Substitutions in a minibinder modelled against Pseudohongiella FliT

The binder covered a surface of the flagellar protein FliT from Pseudohongiella formed by two helices and the loop joining them. Hydrophobic side chains lay in the middle of this surface, with acidic and basic ones around them. The binder was a 67-residue, three-helix miniprotein that presented its first two helices to the target. All structures were computed, and every statement about binding is a prediction drawn from the modelled interface, with no measurement behind it.

Target sequence: MSPPDQPHDQNQERARQVAAWQEIMSHSDQLLQRAKRQDWEKLDYLHESREQLLDQFFREALVEDLIPIVQRDIKIIREQDRTIVAMVKENRDQLGAESKRLQLMKNRVKEYLSADK

Starting binder sequence: MSLLRILRRQRRDLQEGKLPSPSNIRVLISILEELMEDEDWDEEQREEFEEFFELFMEVLEEREDDD

Each trial introduced substitutions into the working design, the best binder up to that point, and was compared with it. Substituted residues always belong to the binder.

Trial 1 combined N24V+S30T in the second helix. Asn24 had hydrogen-bonded to the backbone of target Phe58, Glu60 and Leu62 and rested against Ala61 and Leu62, while Ser30 had hydrogen-bonded to target Gln71. The pair was expected to enhance affinity and entered the working design. Val24 packed against Phe58, and Thr30 kept the bond to Gln71. Nonpolar contact with the aromatic ring may have outweighed the lost backbone bonds, although the threonine could also have contributed.

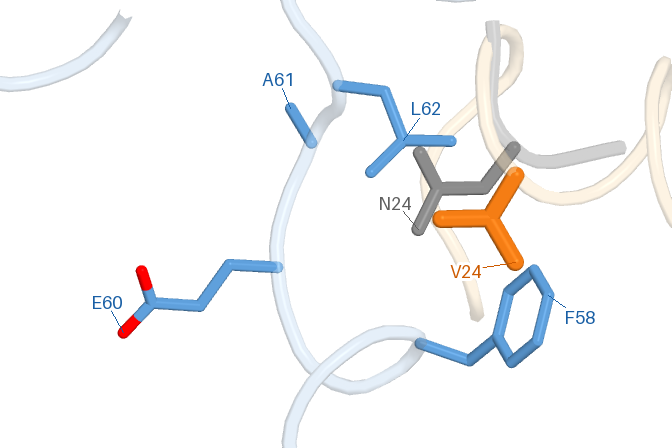
N24V beside target Phe58, Glu60, Ala61 and Leu62, with the old side chain gray, the new one orange and target residues blue. These views use one predicted model apiece and draw its polar contacts as dashes; the discussion ignores those that don't recur across predictions.

Trial 2 made V24N+L35F+E37K. Val24 had lain against target Phe58, Leu35 had no stable partner, and Glu37 had grazed target Arg78. The variant was predicted to bind more weakly and was dropped. Asn24 regained its backbone bonds and Phe35 reached Arg78, but binder Gln10 lost a hydrogen bond to the Phe58 backbone. This again suggested a preference for valine at position 24, without isolating it.

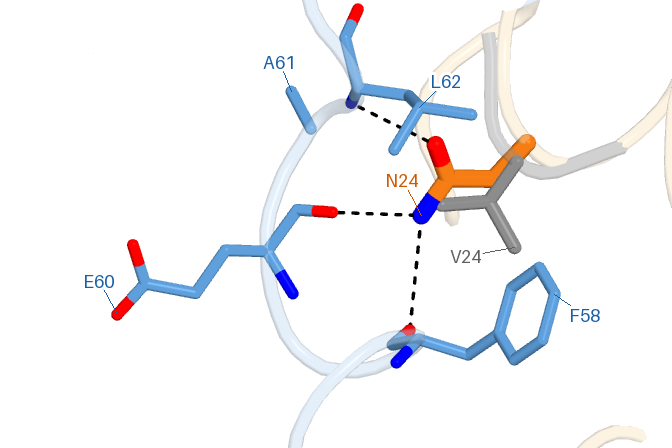
V24N with target Phe58, Glu60, Ala61 and Leu62.

In trial 3, R5Y+E37M replaced Arg5, which lay against target Glu51 from the first helix, and the peripheral Glu37. Predicted affinity was essentially unchanged, and the working design stayed. Tyr5 only brushed Glu51 and Met37 found no partner, so neither original charge seemed essential.

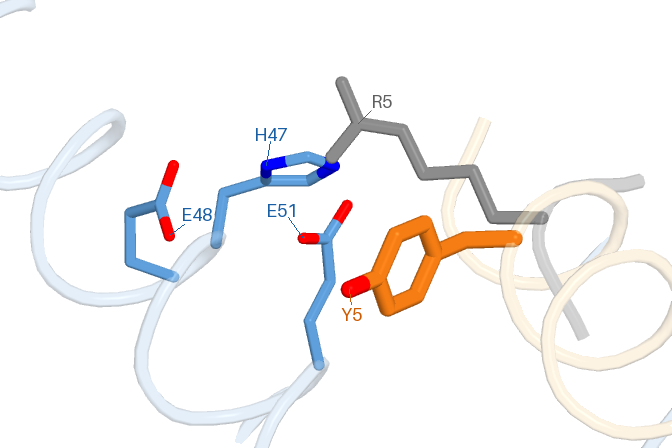
R5Y near target His47, Glu48 and Glu51.

Trial 4 introduced S2Y+V27D+E34Q. Ser2 had hydrogen-bonded to target Arg50 and Glu51, Val27 had packed against Phe58 and Val70, and Glu34 had touched Lys75 and formed a salt bridge with Arg78. The modelled interface deteriorated sharply, and the variant was discarded. No reliable binding arrangement emerged. Burying a carboxylate between nonpolar residues at position 27 was a plausible cause, as were added bulk at position 2 and the lost charge at 34.

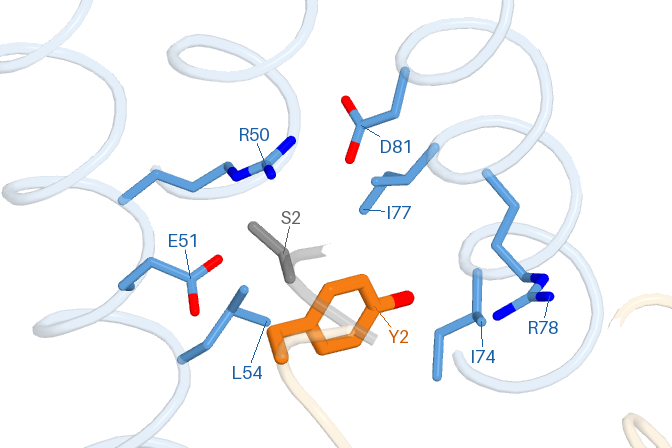
S2Y with target Arg50, Glu51, Leu54 and Asp81 among its neighbours.

Trial 5 returned to Arg5, beside target Glu51, and Glu37, at the edge of target Arg78, with R5T+E37Q. The modelled interface was about as good as before, and neither substitution was kept. Thr5 scarcely reached Glu51, and Gln37 made no lasting contact. Binder Arg9 and Gln10 also lost their polar links to the target, a change that the outcome did not reflect.

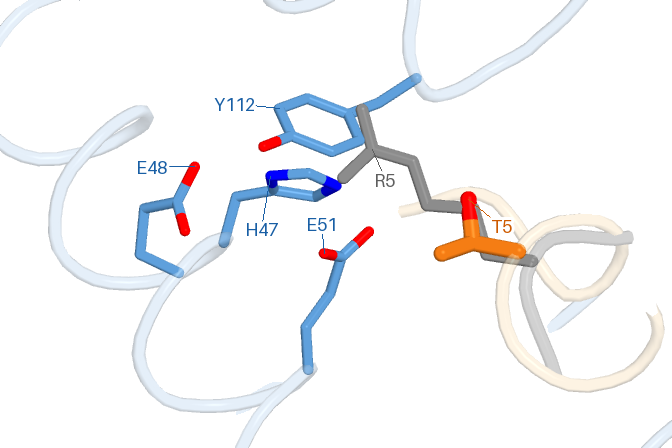
R5T with target His47, Glu48, Glu51 and Tyr112.

Trial 6 tested M1D+V24D+D38S. Met1 had no regular contact, Val24 had covered target Phe58, and Asp38 had lightly touched target Arg82. The result was expected to be a much weaker binder and was rejected. It settled in a different position, where neither new aspartate engaged the target and Ser38 formed a backbone hydrogen bond with target Tyr112. A charge in place of the valine probably suited the Phe58 patch poorly.

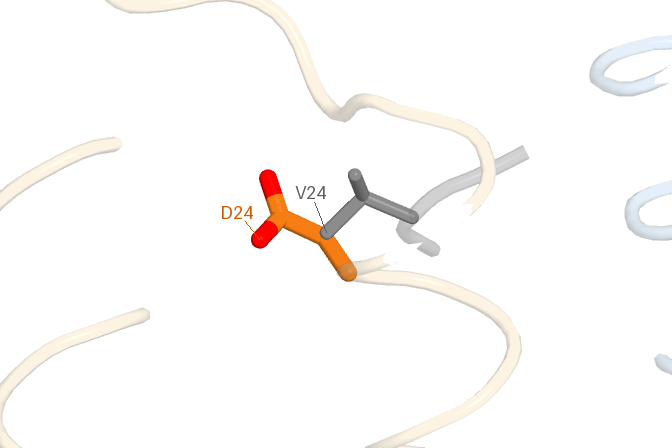
V24D with the two binders superimposed and no target residue near enough to draw.

Trial 7 comprised M1S+R9K+D42S. Arg9, in the first helix, had formed a salt bridge with target Asp55, whereas the loop residues Met1 and Asp42 had no steady partners. The set was expected to reduce affinity greatly and was not retained. The binder could not be placed with confidence, and the earlier contacts offered little explanation, since lysine preserves the positive charge.

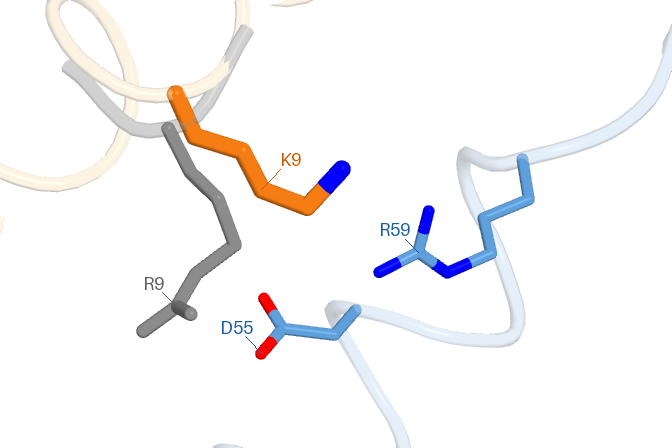
R9K superimposed on the earlier complex, with target Asp55 and Arg59.

In trial 8, S2R+S21G+D38E altered Ser2, bonded to target Arg50 and Glu51, and two loop residues, Ser21 against target Ala61 and Asp38 just within reach of Arg82. Binding was predicted to be far weaker, so the working design stood. The model gave no dependable placement. Arginine may have been crowded or repelled near Arg50, and glycine may have loosened the loop before the second helix.

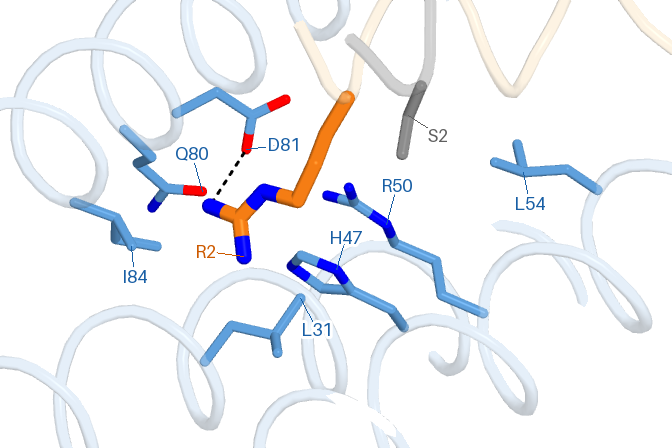
S2R with surrounding target residues including His47, Arg50, Leu54 and Asp81.

Trial 9 paired R9Y+R26K. Arg9 had formed a salt bridge with target Asp55, and Arg26 had formed one with Glu64, along with a backbone hydrogen bond involving Gln71. The modelled interface deteriorated, and the pair was set aside. Tyr9 merely rested against Asp55, while Lys26 lay against Ile67 and kept the Gln71 bond. Both salt bridges were gone, and either loss could have mattered.

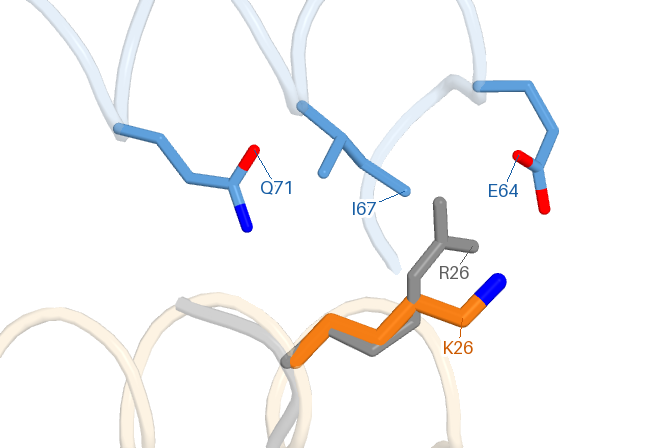
R26K with target Glu64, Ile67 and Gln71.

Trial 10 applied S2K+R5K+I31F. Ser2 had bonded to target Arg50 and Glu51, Arg5 had leaned on Glu51, and Ile31 had packed against Ile74 from the second helix. This variant was predicted to bind much more weakly and was abandoned. Lys2 left Arg50 for His47, Glu51 and a salt bridge with Glu48, Lys5 lost contact, and Phe31 touched both Ile74 and Arg78. The larger side chains at positions 2 and 31 may have disturbed a close fit despite their new contacts.

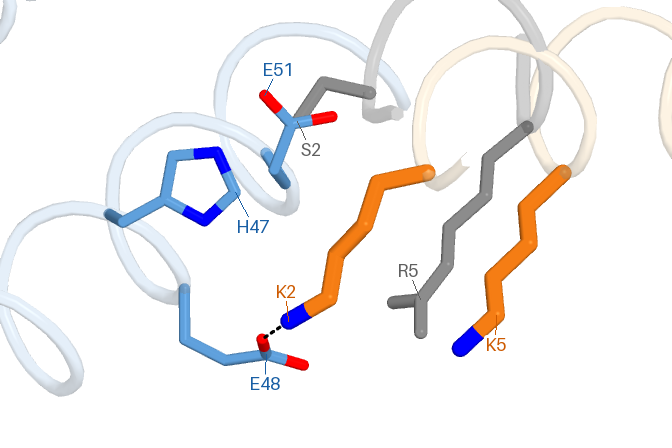
S2K and R5K with the binders superimposed, near target His47, Glu48 and Glu51.

Trial 11 made M1S+I6L+F52M. Ile6, in the first helix, had packed against target Leu54 and Phe58, while Met1 and the third-helix residue Phe52 had no consistent contact. The modelled interface improved, and all three were carried forward. Leu6 packed against Phe58 alone, Ser1 and Met52 remained unengaged, and binder Ser2 gained a hydrogen bond to target His47. Leucine favors helices more than isoleucine does and may have seated this one better, but the contacts did not settle the cause.

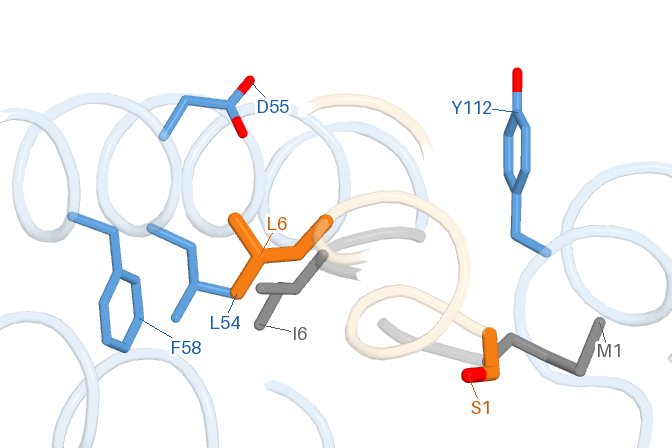
I6L and M1S with target Leu54, Asp55, Phe58 and Tyr112.

Trial 12 tested L3V+L6G+D40L. Leu3 had packed against target Ile74 and Arg78, and Leu6 against Phe58, while Asp40 had no partner. A large loss of affinity was predicted, and the variant was discarded. Its position on the target was uncertain. Shortening both leucines probably stripped away central hydrophobic contact, and glycine may also have destabilized the first helix.

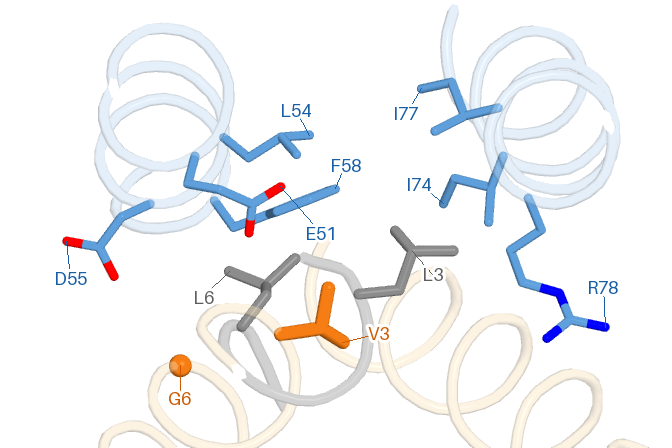
L3V and L6G with target Leu54, Phe58, Ile74, Ile77 and Arg78.

Trial 13 combined R9K+S21P+Q45T. Arg9 had formed salt bridges with target Glu51 and Asp55, Ser21 had touched target Ala61, and Gln45 had made no lasting contact. The variant was predicted to bind more tightly and became the working design. Lys9 lay against Asp55 without a salt bridge, Pro21 packed against Glu60 and Ala61, and Thr45 stayed clear. Proline may have stiffened the binder loop while covering more of the target loop. With M1S and R9K both now accepted, the trial 7 result seemed attributable to D42S or to the earlier sequence context.

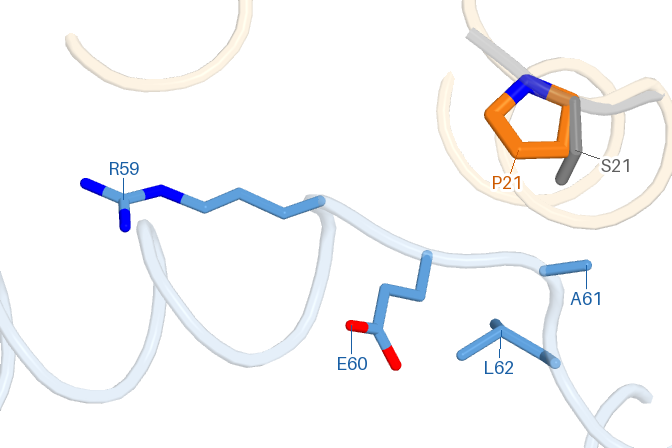
S21P beside target Arg59, Glu60, Ala61 and Leu62.

Trial 14 placed L3R+L6M+Q10N along the first helix. Leu3 had contacted target Ile74, Ile77 and Arg78, Leu6 had packed against Phe58, and Gln10 had hydrogen-bonded to the Phe58 backbone. The modelled interface deteriorated severely, and none was kept. The binder shifted, with Arg3 forming salt bridges to target Glu51 and Asp81 but approaching the like-charged Arg50. Met6 still met Phe58, whereas the shorter Asn10 lost contact. The new charge pairs apparently could not replace the leucine's nonpolar packing and the lost hydrogen bond.

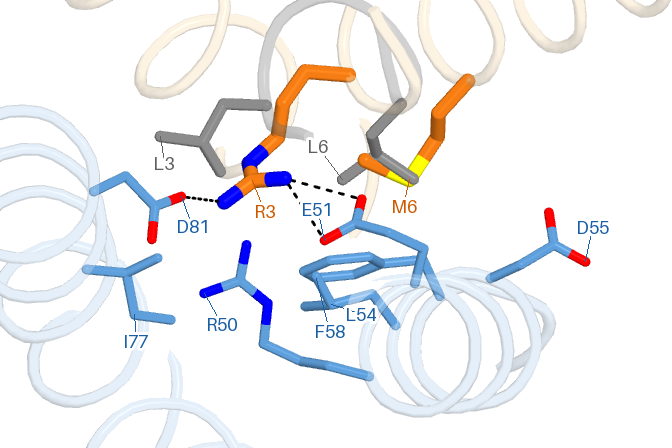
L3R and L6M with target Arg50, Glu51, Phe58 and Asp81 among the residues shown.

In trial 15, Q10K+E37K+D65A changed Gln10, bonded to the backbone of target Phe58, Glu37, which skimmed Arg78, and the unengaged Asp65. No appreciable change in affinity was expected, and the working design remained. Lys10 kept the backbone bond and also lay against Phe58, while Lys37 and Ala65 had no partners. Lysine, unlike asparagine, seemed long enough to stand in for glutamine.

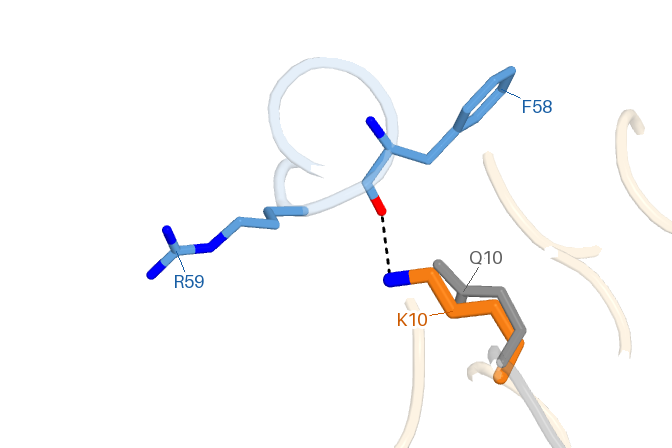
Q10K with target Phe58 and Arg59.

Trial 16 used Q10K+E37K+F53Y, again replacing Gln10 at the target Phe58 backbone and Glu37 near Arg78, now with Phe53, a third-helix residue without target contact. The variant was expected to be an equivalent binder and was not adopted. Lys10 behaved as before and Tyr53 stayed clear. Lys37 rested against Arg78 while binder Leu3 lost contact with target Ile74, changes that were perhaps minor or offsetting.

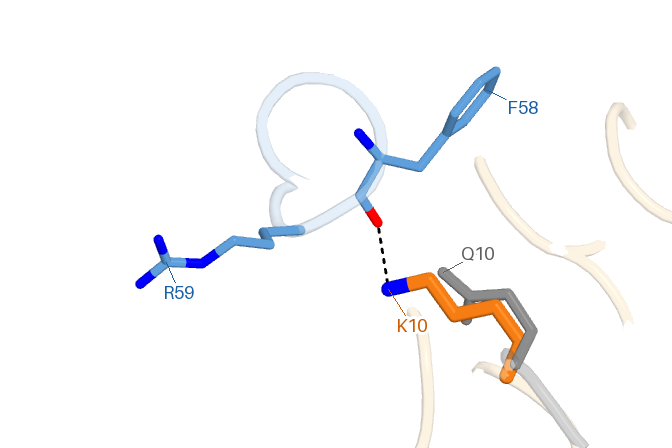
Q10K alongside target Phe58 and Arg59.

Trial 17 introduced R26K+E37K+E39P. Arg26 had paired with target Glu64, Glu37 had grazed Arg78, and the loop residue Glu39 had no partner. The modelled interface held level, leaving the working design in place. Lys26 exchanged the salt bridge for a backbone hydrogen bond involving Gln71, Lys37 remained marginal, and Pro39 made no contact. The Glu64 bridge therefore appeared dispensable.

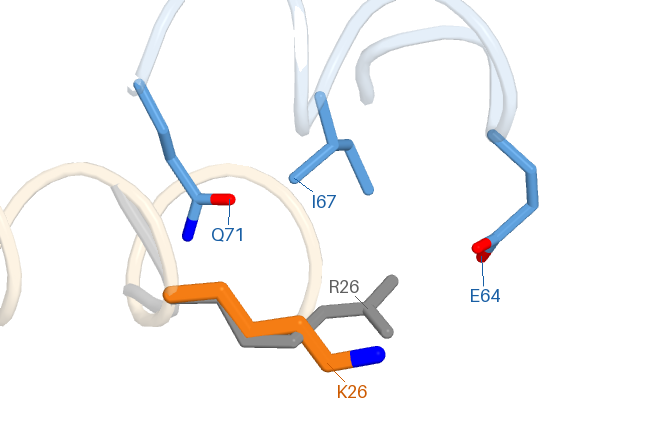
R26K near target Glu64, Ile67 and Gln71.

Trial 18 made R26K+R63V, replacing the same partner of target Glu64 and a third-helix arginine with no stable contact. Predicted binding was again about the same, and the pair was not kept. Lys26 only brushed Gln71, Val63 touched nothing steadily, and binder Arg5 gained a hydrogen bond to the target Glu51 backbone. This tolerance made R9Y the likelier source of the decline in trial 9.

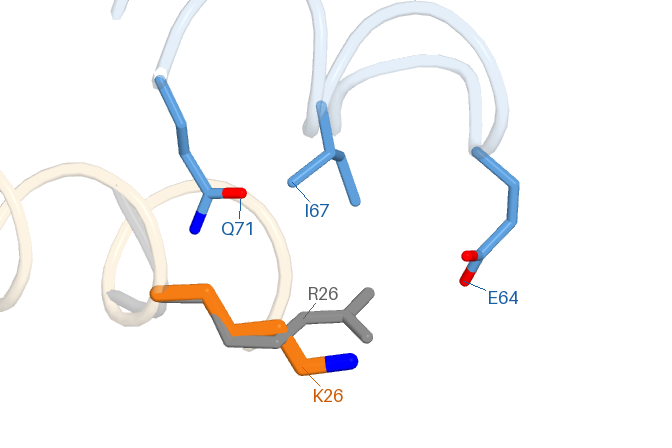
R26K shown with target Glu64, Ile67 and Gln71.

Trial 19 tested E34F+L35A+D38Q around the end of the second helix. Glu34 had packed against target Ile74 and Lys75, with a backbone hydrogen bond involving Arg78. Leu35 had lightly touched Arg78, and Asp38 both Arg78 and Arg82. The set was expected to reduce affinity and was rejected. Phe34 kept those contacts and added packing against Arg78, while Ala35 and Gln38 remained marginal. Removing two negative charges beside a basic patch may have cost more than the ring provided.

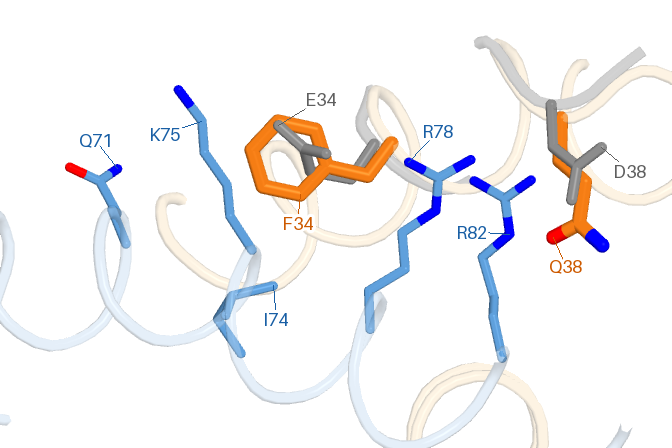
E34F and D38Q with target Ile74, Lys75, Arg78 and Arg82.

The best design overall came from trial 13 and carried M1S+I6L+R9K+S21P+N24V+S30T+Q45T+F52M. Its interface was modelled with confidence, and it was predicted to bind far more tightly than the starting design.

Final binder sequence: SSLLRLLRKQRRDLQEGKLPPPSVIRVLITILEELMEDEDWDEETREEFEEMFELFMEVLEEREDDD

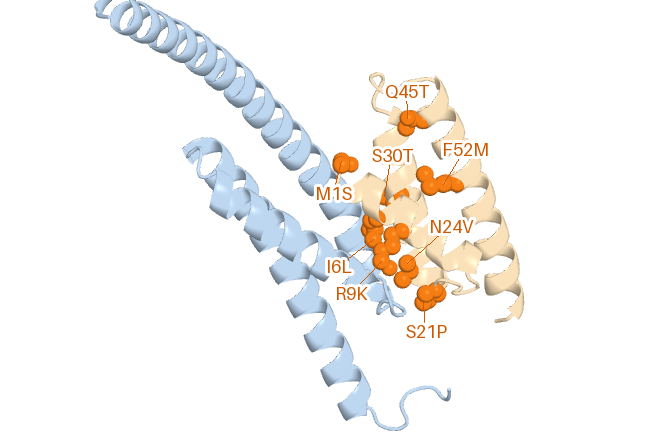
The final complex, with the target pale blue, the binder pale orange and side chains that differ from the start as orange spheres.

The predictions favored a compact aliphatic surface over the target's hydrophobic centre, with binder Leu6, Val24 and Val27 around target Phe58, and binder Leu3 and Ile31 at target Ile74. Around this core they favored a small polar residue at binder position 2 beside target Arg50, a basic residue at 9 near Asp55, and a long hydrogen-bond donor at 10 for the Phe58 backbone. Proline at 21 against the target loop, threonine at 30 by Gln71, and acidic residues at 34 and 38 near Lys75, Arg78 and Arg82 completed the preferred arrangement. Binder positions 5, 26 and 37 tolerated replacement without predicted gain.

Variants fared poorly in the models when they put charges at binder positions 3, 24 or 27, shortened the leucines at 3 and 6, or added bulk at 2 or 31. Because substitutions were always made in groups, these assignments remained inferences, but together they favored preserving close nonpolar packing over adding salt bridges.